Mutations in a minibinder against a STAS/SEC14 domain-containing protein

The target was a STAS/SEC14 domain-containing protein from Sphingomonadales.

Target sequence, possibly a single domain of the protein: MEQLERTQEIRTDRAHSELHFTIGGFWTLETMRKFLDELAKAATPFIKARETFSALGDLRHFVPQDRETADAIRQSLLLAQTNGLTRFAVVSESSLVRMQYRRITSGLDVEFFDTPSDAEEWLRTARAP

Starting minibinder sequence: MPSSEEREEAKEVGRALLRRYARARREGDEEAASYFLEAAFYILSEEGGISEEEVLEIYEEAQ

Computed backbone of the complex, before any changes:
Amino acid sequence: MEQLERTQEIRTDRAHSELHFTIGGFWTLETMRKFLDELAKAATPFIKARETFSALGDLRHFVPQDRETADAIRQSLLLAQTNGLTRFAVVSESSLVRMQYRRITSGLDVEFFDTPSDAEEWLRTARAP
Amino acid sequence: MPSSEEREEAKEVGRALLRRYARARREGDEEAASYFLEAAFYILSEEGGISEEEVLEIYEEAQ
């Protein structure tokens, strides 16, 4: 798969109140906004039930995005926080992706992991009251 | 300030974007070419902290 080829997947786990997604490659603002809309739709069951939820983002094939795309991701995360997002686990081994995502996620309860299994374990660890 | 590792990752991504730029130019897709060029320069300079002089060298190497 080419390094910049766009990939995406969304999955929910209602038993653990988790929203899982995978994104890879390089995006445009338009394509990212379309994906973020689909991701928000996937969170609707939690929001309508007034339940908090966590998220796991598998970014192992993601590369840094341009400024406007990164800003759109941050705005989506801030809205998700107001709608019940508590923890966000990010899976990436790339120092550059992690650097950009630390800025994107500044002020949120976010942690970075090398593998999805470590991320899932953290999301499911007993939560602070 | 990006580390040396972060700078090298930015160069890798920037070169990939410049290859897409070159392909778009060859195909006559002006809109895509402009987009990939702007993105490459942003990734190299803003995310990678690469100097303007080195960014131009990388651009020229990709021609």

All structures were computed, and the effect of each mutation on binding was predicted rather than measured.

The double mutation Y42F/G48F, made in the starting binder, was expected to hurt binding severely. Binder Y42, on helix 2, had rested against target D66 and R67, while G48 had made no lasting contact with the target. The variant lost a hydroxyl at one site and gained a bulky ring at the other, and it could not be placed reliably on the target. Either mutation could have been responsible. The starting design remained the parent sequence, meaning the best design so far and the one from which the next variant was made.

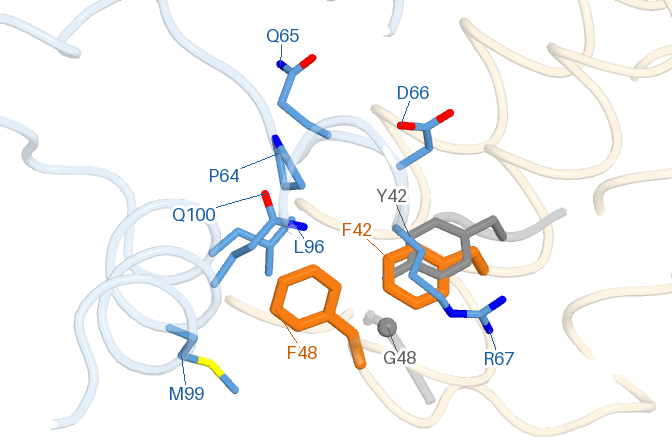
Binder mutations Y42F/G48F near target D66, R67, L96 and M99, with old side chains in gray, new ones in orange and target residues in blue. Here and below, any dashes link polar atoms that lie close in one sampled model; the discussion ignores those that don't recur across predictions.

E47W was computed to be favorable. The glutamate, on binder helix 2, had formed a hydrogen bond with target Q100 and a salt bridge with target R103. Tryptophan gave up both and lay against target M99, Q100 and R103, whose long side chains offer a good deal of nonpolar surface to a broad ring. Binder E46 took over the salt bridge to R103, while P2 and E5 at the binder's N-terminus lost touch with target M99 and S95. Covering more surface while keeping R103 paired probably outweighed those losses, and E47W entered the parent sequence.

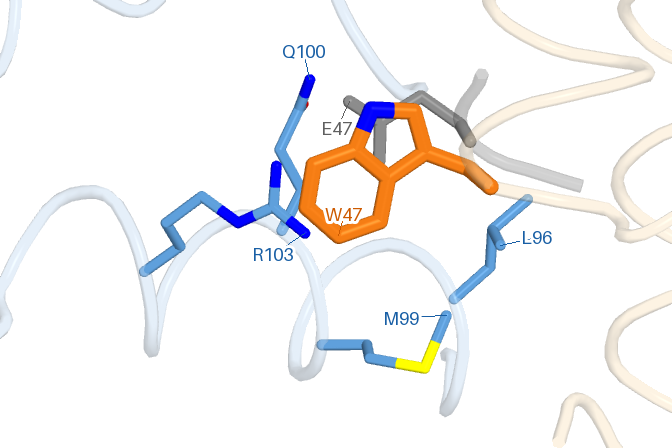
E47W on the binder, shown with target L96, M99, Q100 and R103.

The Y35F variant was expected to be a stronger binder than its parent. Binder Y35, on helix 2, had touched target F26 and T28 and made a hydrogen bond to the backbone of target W27. Phenylalanine kept the ring contacts without that bond. A hydroxyl has to shed water to enter an interface, and this one may not have repaid the cost, although the contacts alone did not account for the gain. Y35F was carried forward.

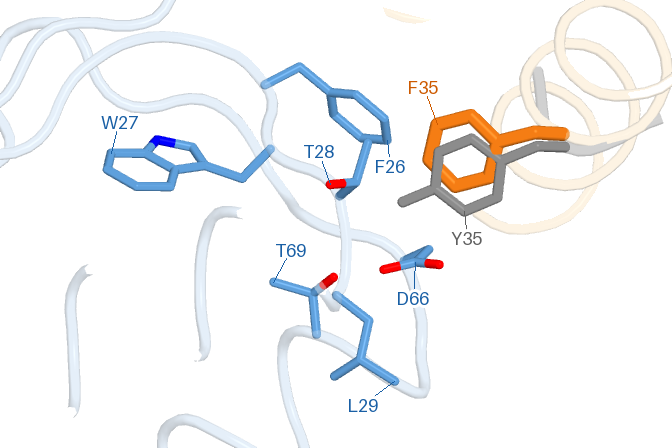
Binder Y35F beside target F26, W27, T28 and D66.

E6R/A16G, a pair of mutations in helix 1, was computed to be strongly unfavorable. Binder E6 had lain against target S95, L96 and M99, and binder A16 against target L4, but the variant had no well-defined binding position. Arginine reversed the charge at position 6, and glycine both removed the methyl group that met L4 and made the helix more prone to fray. Their effects could not be separated, and neither was kept.

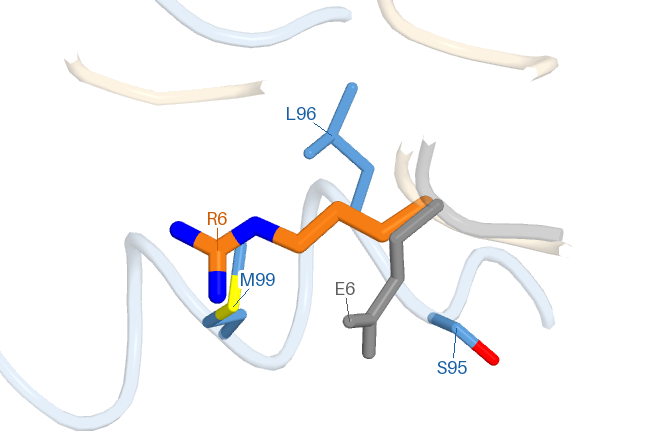
E6R with target S95, L96 and M99, the variant superimposed on the earlier design's pose.

E6M was expected to leave binding about the same. Methionine met target S95, L96 and M99 just as glutamate had. This suggested that the contact depended more on the length of the side chain than on its negative charge, and that a more hydrophobic residue added little. The parent sequence retained E6.

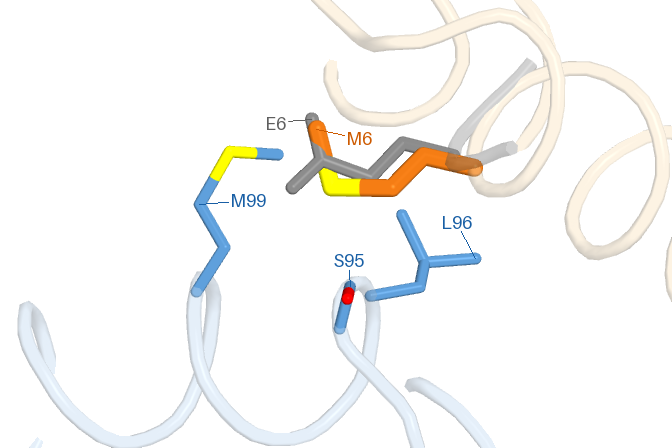
Binder E6M next to target S95, L96 and M99.

With L17Y, the design was expected to be a much weaker binder. Binder L17, on helix 1, had fitted against target L4 and F26, two hydrophobic loop residues. With tyrosine there, no dependable model of the complex emerged. The longer, rigid ring may have been too large for the space, or its hydroxyl poorly suited to nonpolar neighbors. The mutation was dropped.

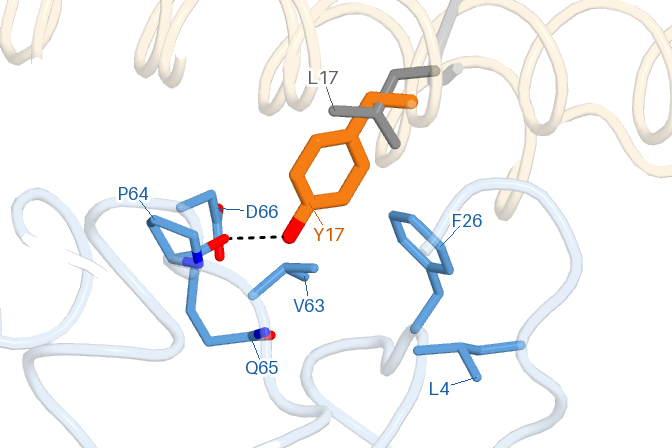
L17Y on the binder, with target L4, F26 and the V63 to D66 loop.

A10L was also expected to hurt badly. Binder A10, on helix 1, had only grazed target L96. Leucine made no consistent target contact at all, and the binder settled in a different pose. A lightly touching alanine does not always mark an empty pocket, and here the larger side chain probably could not fit the original arrangement. A10 stayed in the parent sequence.

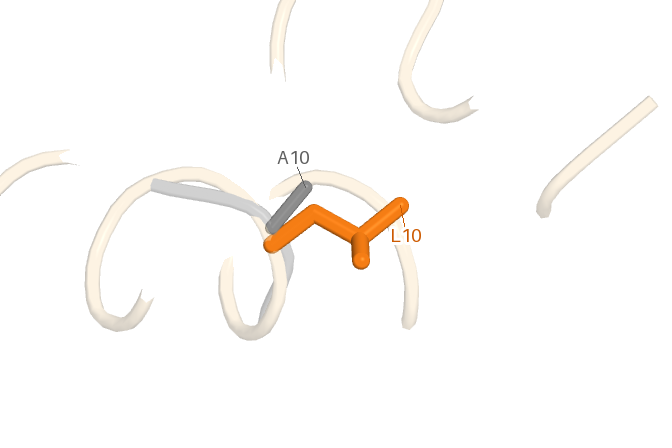
The site of A10L, with the old binder superimposed on the new pose.

L17I/E60R was expected to help. Isoleucine, the same size as leucine but branched closer to the backbone, preserved the contacts with target L4 and F26. New contacts appeared elsewhere, as binder V13 reached target P64, binder F35 reached target D66, and binder F36 reached target F26. Position 60, on helix 3, did not engage the target with either side chain. A closer fit around I17 was a plausible explanation, but the charge reversal at position 60 could have acted indirectly, and neither mutation was tried alone. Both joined the parent sequence.

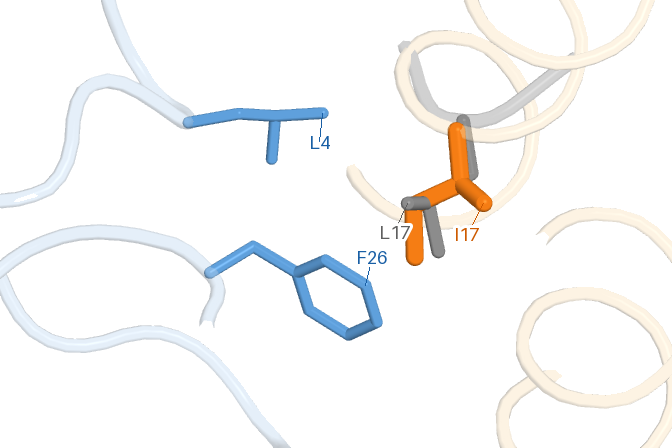
Binder L17I alongside target L4 and F26.

The reversion W47E was computed to be unfavorable. Glutamate recovered its hydrogen bond to target Q100 and its salt bridge to target R103, but the ring's contact with target M99 disappeared, as did the bridge from binder E46 to R103. The preference for tryptophan thus held in the updated binder, probably because W47 and E46 together supplied both surface coverage and charge pairing. W47 was retained.

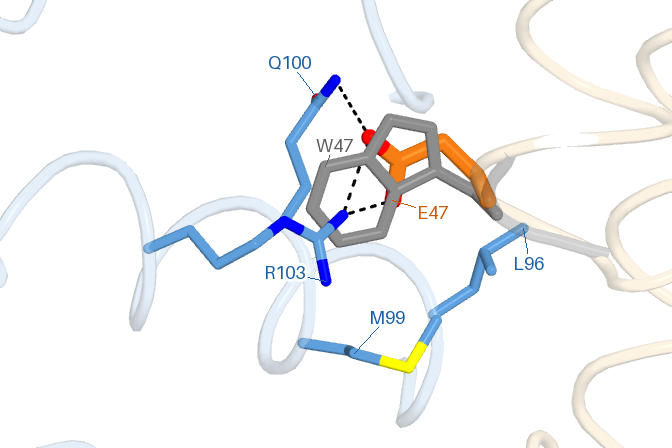
W47E on the binder, shown with target L96, M99, Q100 and R103.

The F36Y/Y42F variant was expected to be a far weaker binder. The two mutations added a hydroxyl to one ring on helix 2 and removed one from another. Binder residue 36 still touched target F26, and residue 42 still lay against target D66 and R67, so the contacts did not explain the drop. A polar group near F26 could have been costly, as could the loss of the Y42 hydroxyl. The parent sequence was unchanged.

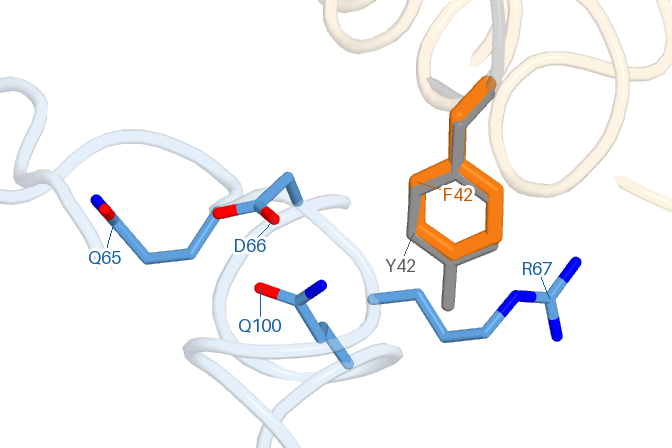
The binder's Y42F mutation with target Q65, D66, R67 and Q100.

On its own, G48F was computed to be highly unfavorable. Where glycine had made no regular contact, the new ring reached target L96 and M99. However, binder E9 lost its hydrogen bond to the backbone of target L96, binder V13 came away from target P64, and binder E46 switched its salt bridge from target R103 to R67. The ring seemed to gain its contacts by disturbing existing ones. Glycine near a helix end can also adopt backbone angles that are difficult for other residues, which may have added to the cost. G48 was kept.

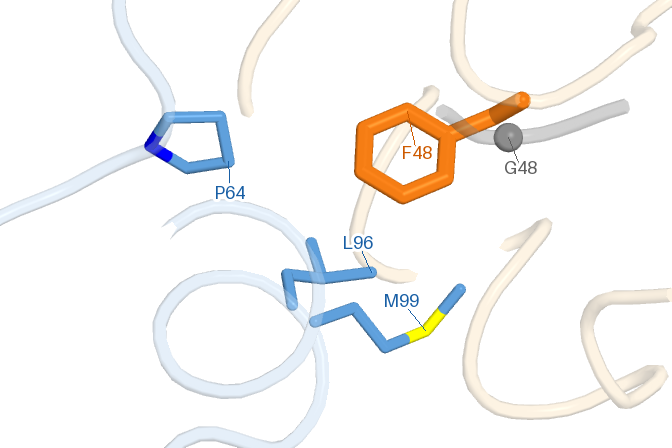
Binder G48F near target P64, L96 and M99.

L44M was computed to be roughly neutral. Although position 44 lay on helix 2 next to interface residues, neither leucine nor methionine made sustained contact with the target. Exchanging similarly sized hydrophobic side chains there apparently mattered little, and the parent sequence kept L44.

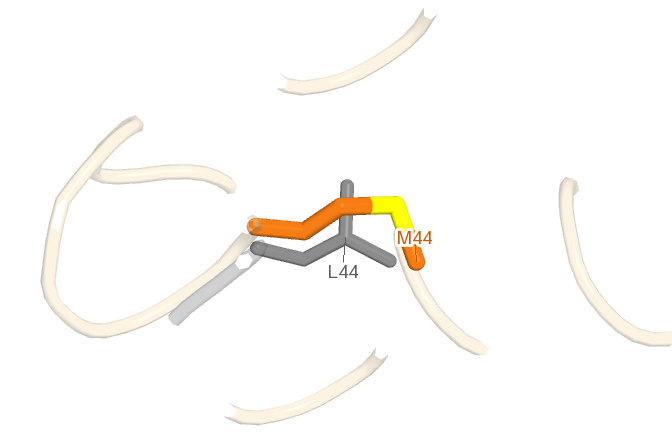
L44M on the binder, with no target residue near enough to be drawn.

Y42F alone was expected to hurt binding greatly. Tyrosine had sat against target D66 and R67, and without its hydroxyl the binder's position on the target became uncertain. Every variant containing Y42F had fared very poorly, and this one showed that the mutation was sufficient for a large predicted loss. The hydroxyl may have suited the charged surroundings of D66 and R67, though no specific hydrogen bond was identified to explain its importance. The result also left open whether F36Y had done any harm itself. Y42 remained in the parent sequence.

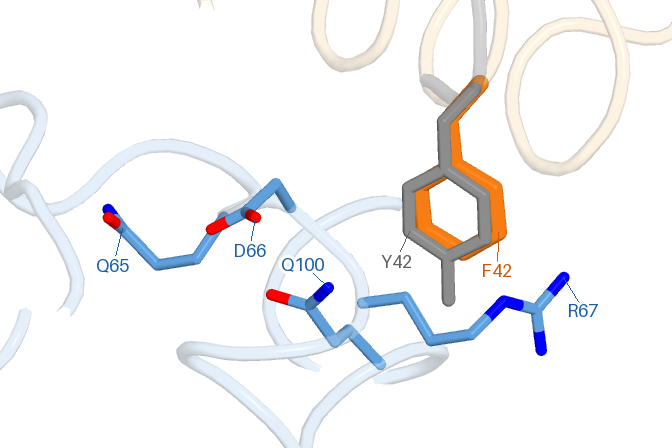
Binder Y42F beside target Q65, D66, R67 and Q100.

E46D gave what was expected to be a weaker binder. Binder E46, on helix 2, had formed a salt bridge with target R103. Aspartate, shorter by one methylene group, paired with target R67 instead, and binder I43 lost contact with target Q65. Because the charge was the same, the likely difference was reach, with glutamate long enough to meet R103 while its neighbors stayed in place. The mutation was not adopted.

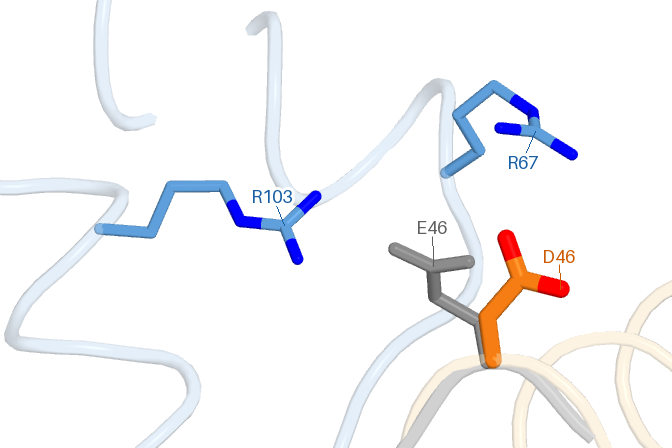
E46D on the binder, shown with target R67 and R103.

W47V was computed to be unfavorable. Tryptophan had spanned target M99, Q100 and R103, whereas the small, branched valine touched only target L96. Binder P2 regained its contact with target M99, but binder I17 parted from target L4, and the salt bridge between binder E46 and target R103 was lost. Hydrophobic character alone appeared insufficient, and the advantage of tryptophan over both valine and glutamate probably lay in its large, flat surface. The parent sequence again kept W47.

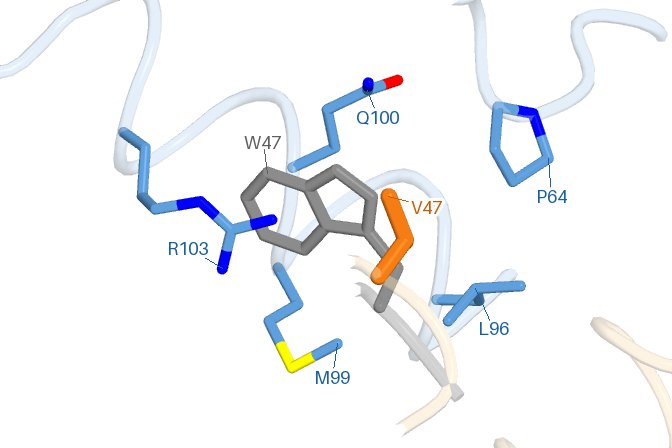
Binder W47V with target P64, L96, M99, Q100 and R103.

I43Q was expected to hurt substantially. Binder I43, on helix 2, had nestled against P64 and Q65 in a target loop, and the glutamine variant could not be assigned a trustworthy binding position. A proline ring offers a nonpolar surface that suits isoleucine, whereas an amide in the same place may have been buried without hydrogen-bonding partners. I43 was retained.

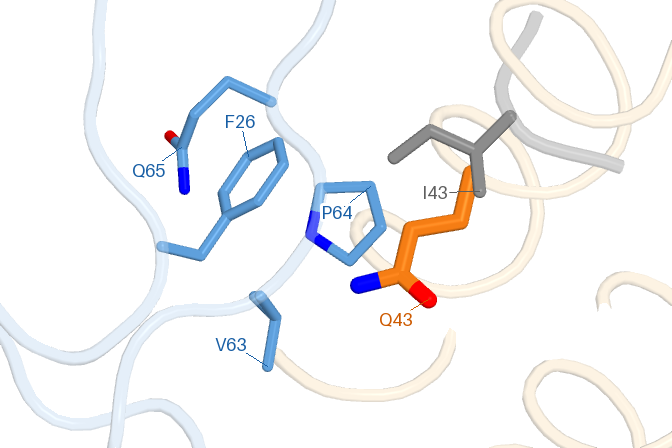
I43Q on the binder, near target F26, V63, P64 and Q65.

The best design overall was L17I/Y35F/E47W/E60R. It was expected to be a much stronger binder than the starting design, and its interface was predicted with confidence.

Final minibinder sequence: MPSSEEREEAKEVGRAILRRYARARREGDEEAASFFLEAAFYILSEWGGISEEEVLEIYREAQ

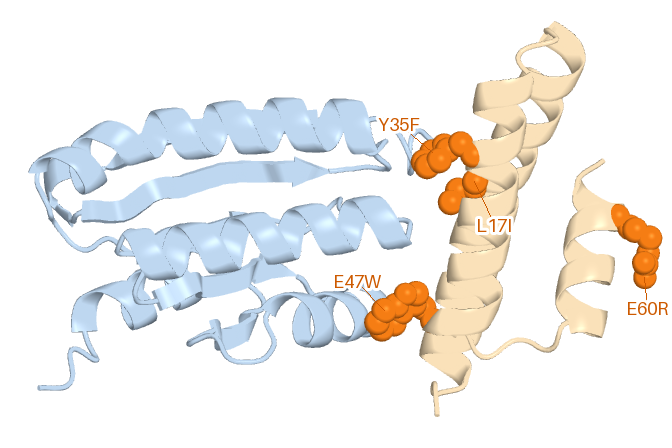
The whole final complex, with the target in pale blue, the binder in pale orange and the side chains that differ from the start as orange spheres.

Taken together, the predictions favored a binder that presented closely fitted, mostly nonpolar side chains from helices 1 and 2 to the target's loops. Target L4 was met by binder A16, I17 and R20, the last also hydrogen bonding to its backbone, and target F26 was covered by binder I17, F35, F36 and A39. Binder V13 and I43 lay along target V63 to Q65. In this region the preferences were for an aliphatic residue over tyrosine at position 17, phenylalanine over tyrosine at 35, and isoleucine over glutamine at 43. Position 42, facing the charged target D66 and R67, called for tyrosine with its hydroxyl intact.

Along the target helix from S95 to R103, the predictions favored a large aromatic residue at binder position 47, with a glutamate at 46 to pair with R103. Binder E9 supplied hydrogen bonds to target S94 and the L96 backbone, and position 6 accepted either glutamate or methionine. The changes to avoid were added bulk at binder A10 or G48, tyrosine at 17, glutamine at 43, shorter side chains at 46 or 47, the E6R/A16G pair, and removal of the Y42 hydroxyl.